# Side chains at the interface of a minibinder and a HicB-like protein

The target is a Paenibacillaceae protein containing a HicB-like antitoxin domain, and the sequence shown may be only one domain of it.

Target sequence: MSKMKFTVMIEEDKAEGDFTAYIPAIRLGARGETLEEVRKNAIDLLEMEIESAMKRGQKLPVDCALLETIEITLPVKN

The site combines a helix, which carries both charged and hydrophobic side chains, with neighboring strands and a loop. A 92-residue minibinder faces it with three strands.

Starting binder sequence: SLKGKVVTVFARAVKFENKKGEPTIVLMVLLRDEEGDPAVFAGSYPYTDDKKERLKIAKAFAAAVVAKYGDLVDFDEVNKTVAEALKELDNQ

In silico complex, binder last:
Amino acid sequence: MSKMKFTVMIEEDKAEGDFTAYIPAIRLGARGETLEEVRKNAIDLLEMEIESAMKRGQKLPVDCALLETIEITLPVKN
Amino acid sequence: SLKGKVVTVFARAVKFENKKGEPTIVLMVLLRDEEGDPAVFAGSYPYTDDKKERLKIAKAFAAAVVAKYGDLVDFDEVNKTVAEALKELDNQ
């Protein structure tokens, strides 16, 4: 049994009251009304993309994401 | 984003409860054009297990996809693919 791992970036859209998920390896994203829904939709999207690649004889997507938290200093107003 | 005519369509249908606790059908298609560029389109509909209502849902969803992508997408191909995904919904 082979396992594949992918980075998924989930954001809450507080204005709309839902969630988005972005998957760097495939450059596609999904939405959902709840966290559970957006997670499932992201998984389904990945599975569809992998199935598409297999049927076309193409190279499978690979997760190359590196996530960092970067600190910046805001400009000072005089 | 799509740059040419869509040549493949993949679809999934999943049952979820919305925030109000109401059952829904969530449809998602993955479209791919001649150059290999992908696009995703999704929609939500009230849950039903009635075959006639599911065919109406497939047509409504396919119409929405064509409304967004115009002549790049074949209505009949999306409708057929989504209708097939809806048949698998109860086998999950």
């Amino acid at each position: 049994m082979s396992k594949m791992k992918f980075t998924v970036m989930i954001e809450e859209d507080k204005a709309e009251g839902d969630f988005t998920a972005y998957i760097p390896a495939i450059r596609l994203g999904a939405r959902g009304e709840t966290l559970e829904e957006v997670r499932k939709n992201a998984i389904d999207l990945l599975e569809m993309e992998i199935e598409s690649a297999m049927k076309r004889g193409q190279k499978l997507p690979v997760d190359c994401a590196l996530l960092e938290t970067i600190e910046i200093t805001l400009p000072v107003k005089n | 984003s799509l740059k040419g005519k869509v040549v493949t369509v993949f679809a999934r249908a999943v049952k979820f409860e919305n925030k109000k606790g109401e059952p829904t059908i969530v449809l998602m298609v993955l479209l791919r054009d001649e150059e290999g560029d992908p696009a995703v389109f999704a929609g939500s509909y009230p849950y039903t297990d009635d075959k006639k209502e599911r065919l109406k849902i497939a047509k409504a969803f396919a119409a929405a996809v064509v409304a967004k992508y115009g002549d790049l997408v074949d209505f009949d191909e999306v409708n057929k693919t989504v209708a097939e995904a809806l048949k698998e919904l109860d086998n999950q």

All structures and binding effects described here are computed predictions, not measurements. Each trial mutates the parent sequence, meaning the best binder so far, and is compared with it. Target residues are labeled as such, and all others belong to the binder.

## 1. Leu30 to Gln and Val40 to Gly

Together, Leu30 to Gln and Val40 to Gly are predicted to be unfavorable for binding. In the parent sequence, Leu30 on the second strand rests against target Met48 and Glu49, and Val40 on the third meets target Leu28 and Leu45. The variant cannot be placed reliably on the target. Lost hydrophobic contact is a plausible cause, though neither mutation can be blamed individually. Both are dropped.

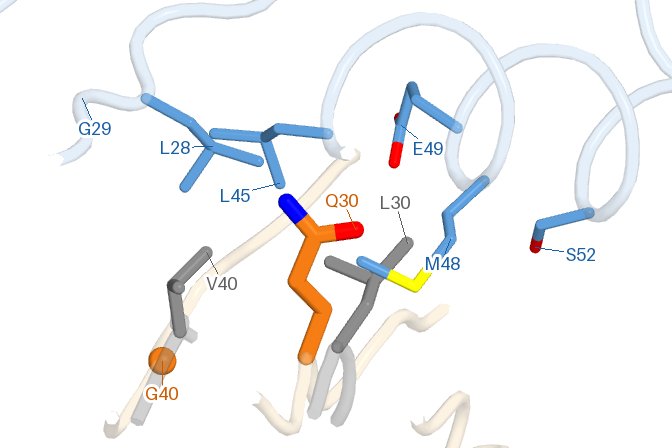
Leu30 to Gln and Val40 to Gly are overlaid on the parent's pose, with old side chains gray, new ones orange, and target residues, including Leu28, Leu45 and Met48, blue. Here and below, any dashes link polar atoms that lie close in one sampled model; the text follows the consensus of the predictions, so the two can differ.

## 2. Ala42 to Gln

Once Ala42 to Gln is introduced, the predicted interaction strengthens. Alanine at this third-strand position makes no consistent contact, whereas glutamine lies against target Arg31 and hydrogen-bonds to its backbone. The longer, polar side chain appears to outweigh the contacts that Phe10, Val14 and Lys19 lose. Gln42 joins the parent sequence.

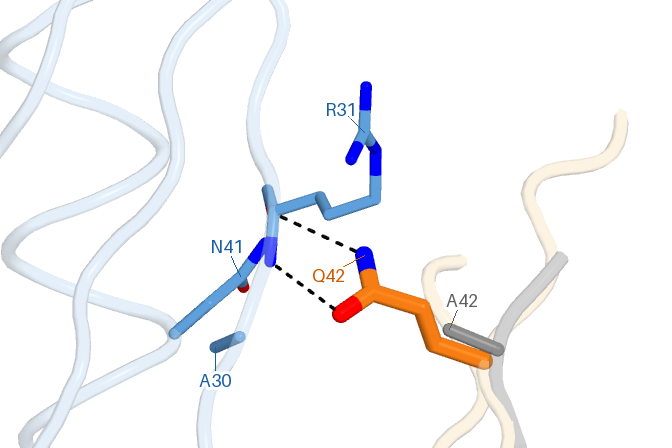
Ala42 to Gln is shown with target Ala30, Arg31 and Asn41.

## 3. Val29 to Asp

Binding is modelled for Val29 to Asp, which hurts it severely. Val29 only grazes target Met48, and the variant has no dependable binding pose. Strand side chains alternate in direction, so a residue between the target-facing Met28 and Leu30 probably points into the binder's core, where a charge could disrupt the fold. Valine stays.

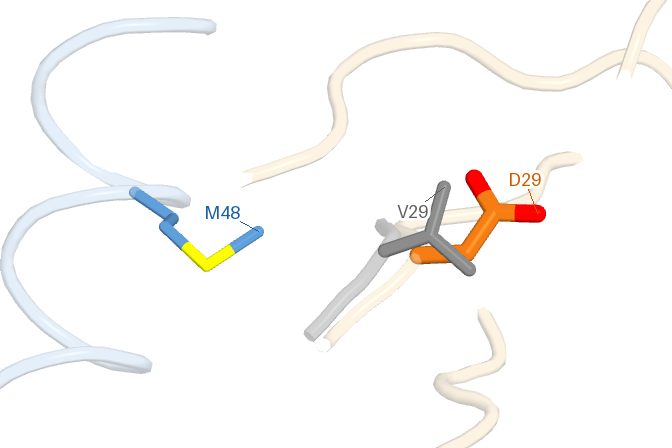
Val29 to Asp is shown with target Met48.

## 4. Phe10 to Leu

Predicted affinity for Phe10 to Leu is essentially unaltered. On the first strand, phenylalanine touches target Met48 and Glu51, while leucine keeps only the methionine contact. A smaller hydrophobic side chain seems sufficient, but the parent sequence is unchanged.

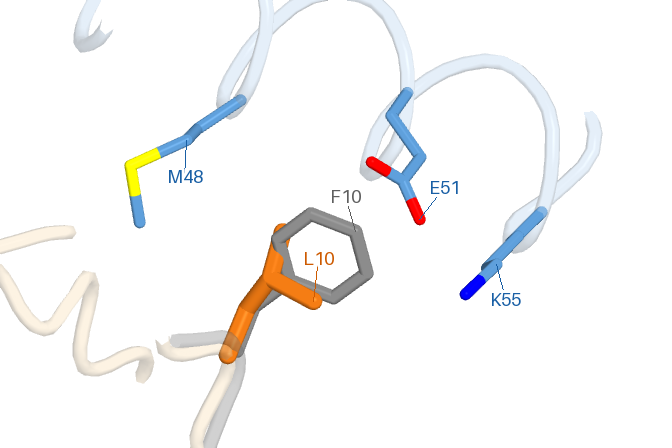
Phe10 to Leu appears beside target Met48, Glu51 and Lys55.

## 5. Phe16 to Val

Phe16 to Val is computed to be unfavorable for binding. The first-strand ring spans Glu36, Glu37 and Lys40 of the target helix, and valine reaches only the latter two. Charged residues have nonpolar stems, which a broad ring probably covers better. Phe16 is retained.

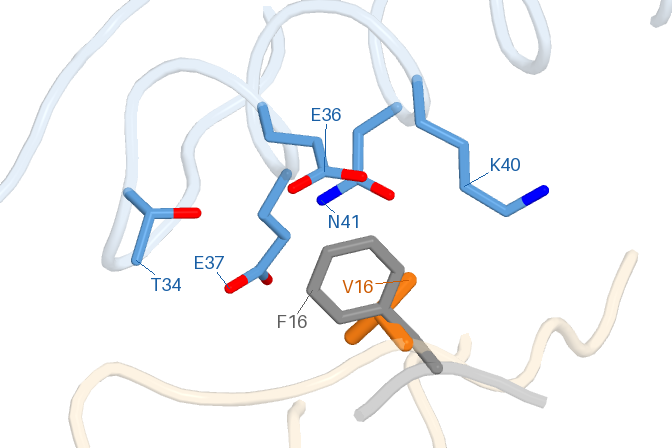
Phe16 to Val is drawn with target Glu36, Glu37 and Lys40.

## 6. Gln42 to Ile

With Gln42 to Ile in place, the modelled interaction weakens. Isoleucine touches target Ala30 but gives up both the packing and the backbone hydrogen bond at target Arg31. Like alanine, it lacks a polar group, suggesting that this position rewards hydrogen bonding more than bulk. Glutamine remains.

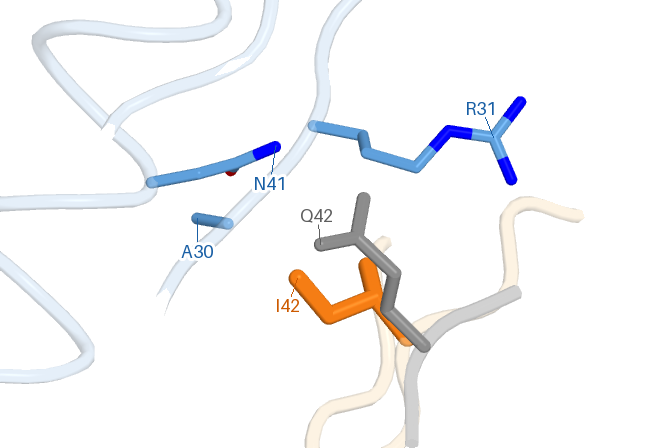
Gln42 to Ile is shown near target Ala30, Arg31 and Asn41.

## 7. Val14 to Arg

Binding is computed for Val14 to Arg, which helps it greatly. From the first strand, valine scarcely reaches target Lys40 and Asp44. Arginine lies against that aspartate and forms a salt bridge with it, and Met28 gains contact with it too. This pairing of opposite charges likely outweighs repulsion from nearby target Lys40. Arg14 is carried forward.

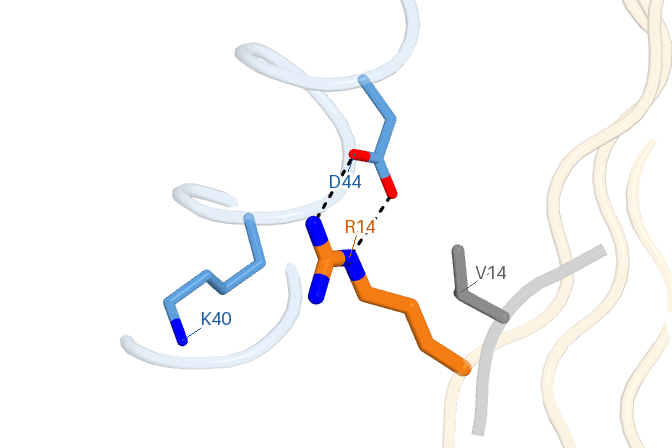
Val14 to Arg appears with target Lys40 and Asp44.

## 8. Thr8 to Glu and Phe10 to Leu

Predicted affinity for Thr8 to Glu with Phe10 to Leu is improved. Thr8, on the first strand, has no stable contact, whereas glutamate touches and hydrogen-bonds to target Ser52. Leu10 preserves this parent's contacts with target Met48, Glu51 and Ser52 but loses target Lys55. Leucine alone is neutral in trial 4, which points toward Glu8, although that comparison uses a different parent. Both mutations enter the parent sequence.

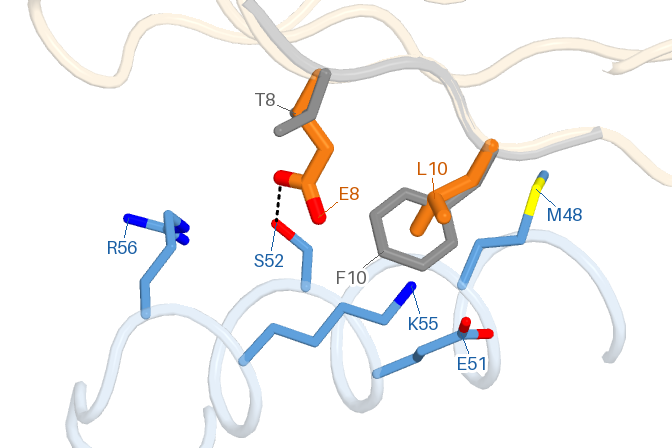
Thr8 to Glu and Phe10 to Leu are shown with target Met48, Glu51, Ser52, Lys55 and Arg56.

## 9. Val40 to Ser and Gln42 to Thr

Val40 to Ser with Gln42 to Thr is expected to be unfavorable for binding. Serine keeps target Leu45 and hydrogen-bonds to the backbone of target Gly29, but loses target Leu28. Threonine forfeits glutamine's contacts with target Ala30 and Arg31. Either loss could account for the result, and neither mutation is kept.

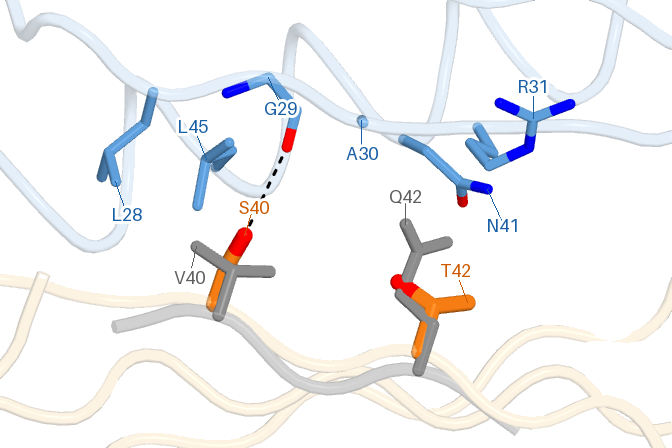
Val40 to Ser and Gln42 to Thr appear with target Leu28, Gly29, Arg31 and Leu45.

## 10. Arg14 to Tyr

Once Arg14 to Tyr is introduced, the computed interaction weakens. Tyrosine still touches target Lys40 and adds a hydrogen bond to target Asn41, but the salt bridge to target Asp44 disappears. Since valine and tyrosine both trail arginine, positive charge probably matters here. Arg14 stays.

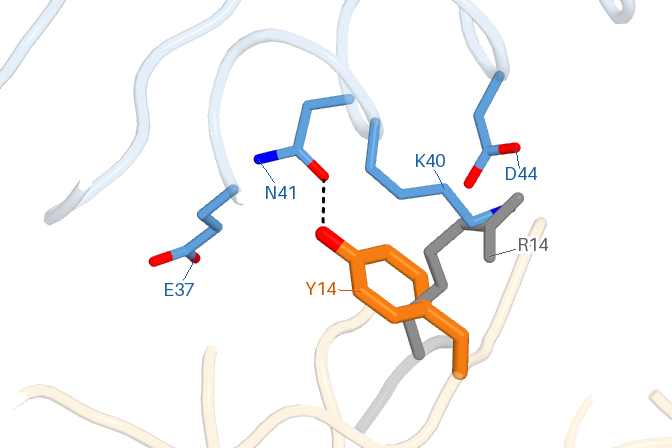
Arg14 to Tyr is drawn with target Lys40, Asn41 and Asp44.

## 11. Arg32 to Lys

Binding is modelled for Arg32 to Lys, which neither helps nor hurts appreciably. At this second-strand position, both side chains form a salt bridge with target Glu49 and a hydrogen bond with target Ser52, which may explain the tie. Target Arg56 loses its contact here but engages Glu8 and the binder backbone. The parent sequence keeps arginine.

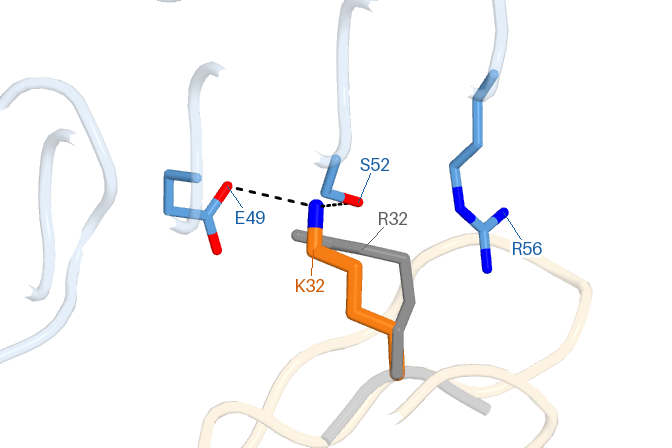
Arg32 to Lys is shown with target Glu49, Ser52 and Arg56.

## 12. Asn18 to Glu

Expected affinity for Asn18 to Glu is about the same. Asparagine, at the end of the first strand, only brushes target Glu33. Glutamate brings a negative charge near target Glu33 and Glu37 without evident cost, perhaps because water screens this edge of the interface. The mutation is not adopted.

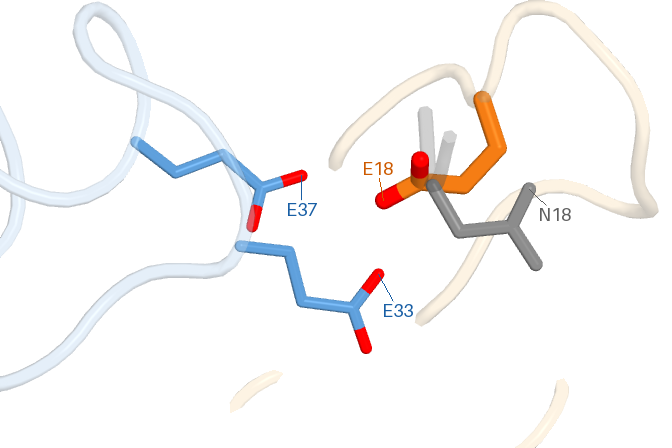
Asn18 to Glu appears beside target Glu33 and Glu37.

## 13. Arg32 to Glu

Arg32 to Glu is predicted to be unfavorable for binding. The charge reversal keeps the hydrogen bond to target Ser52 and gains a salt bridge with target Arg56, but replaces the bridge to target Glu49 with like charges side by side. Given that lysine is tolerated, target Glu49 seems the more valuable partner. Arg32 remains.

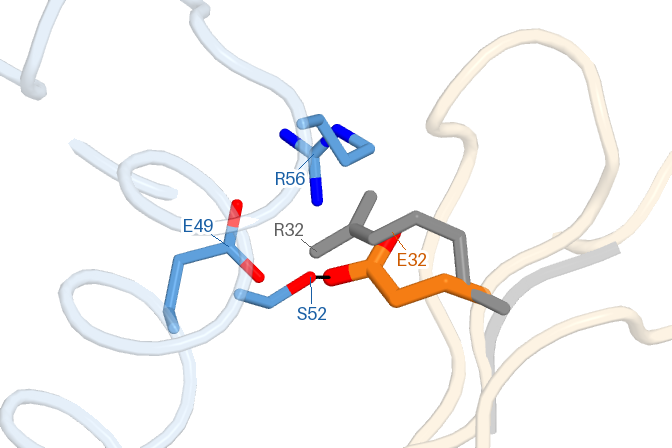
Arg32 to Glu is drawn with target Glu49, Ser52 and Arg56.

## 14. Leu10 to His

With Leu10 to His, the modelled interaction persists largely unaltered. Histidine covers target Met48, Glu51 and Ser52 just as leucine does, so filling the space may count for more than exact chemistry. Leucine is retained.

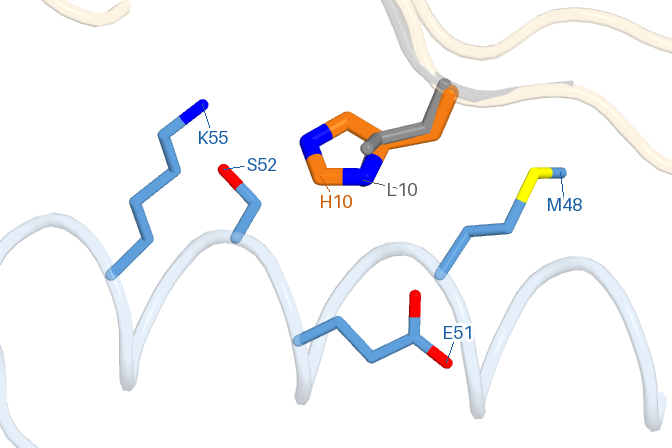
Leu10 to His is shown with target Met48, Glu51 and Ser52.

## 15. Leu10 to Ala and Gln42 to Phe

Binding is computed for Leu10 to Ala with Gln42 to Phe, a pair that hurts it greatly. Alanine loses target Glu51 and Ser52 and hardly reaches target Met48. Phenylalanine contacts target Ala30, Arg31 and Asn41 but cannot make glutamine's hydrogen bond. Two separate parts of the interface may be weakened at once, though their shares are unknown. Both mutations are dropped.

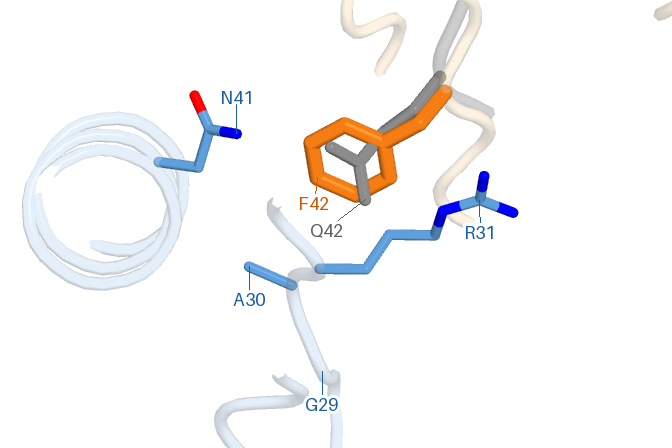
Gln42 to Phe appears with target Gly29, Ala30, Arg31 and Asn41.

## 16. Lys19 to Ser

Predicted affinity for Lys19 to Ser is effectively unchanged. This loop residue keeps its backbone hydrogen bond to target Glu33. Serine gives up packing on that glutamate and a hydrogen bond to the backbone of target Gly17, but adds a side-chain hydrogen bond to target Glu33. The exchange appears even, and Lys19 stays.

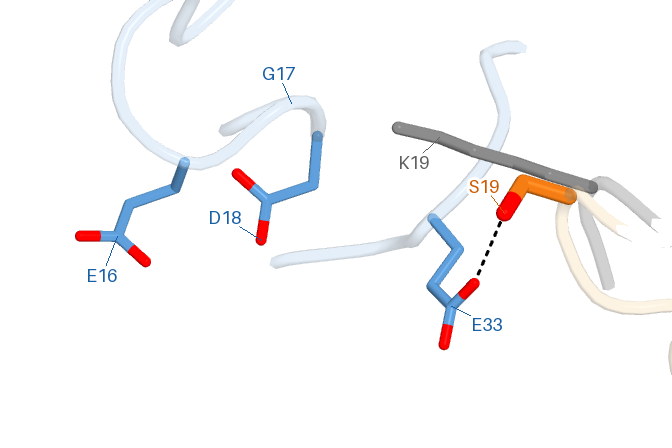
Lys19 to Ser is shown with target Gly17, Asp18 and Glu33.

## What the predictions favor

The best design carries Thr8 to Glu, Phe10 to Leu, Val14 to Arg and Ala42 to Gln. It is predicted to bind far better than the start, with a confidently modelled interface.

Final binder sequence: SLKGKVVEVLARARKFENKKGEPTIVLMVLLRDEEGDPAVFQGSYPYTDDKKERLKIAKAFAAAVVAKYGDLVDFDEVNKTVAEALKELDNQ

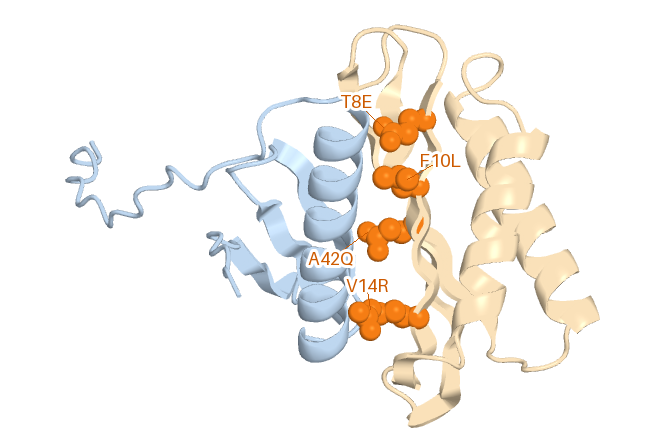
The final complex shows the target in pale blue and the binder in pale orange, with side chains that differ from the start as orange spheres.

The predictions favor a hydrophobic center bordered by well-matched polar groups. In the center, Met28, Leu30 and Val40 together cover target Leu28, Leu45 and Met48. The clearest polar preferences are arginine at binder position 14, paired with target Asp44, and glutamine at 42, reaching the backbone of target Arg31. Position 32 suits a positive charge facing target Glu49, and glutamate at 8 probably helps through target Ser52. Position 16 prefers phenylalanine to the smaller valine, while 10 accepts phenylalanine, leucine or histidine. Positions 18 and 19 tolerate the mutations tried.

The same predictions argue against aspartate at position 29, a negative charge at 32, and nonpolar side chains at 42. Stripping hydrophobic bulk from positions 10, 30 or 40 also looks risky, although that evidence comes only from paired mutations.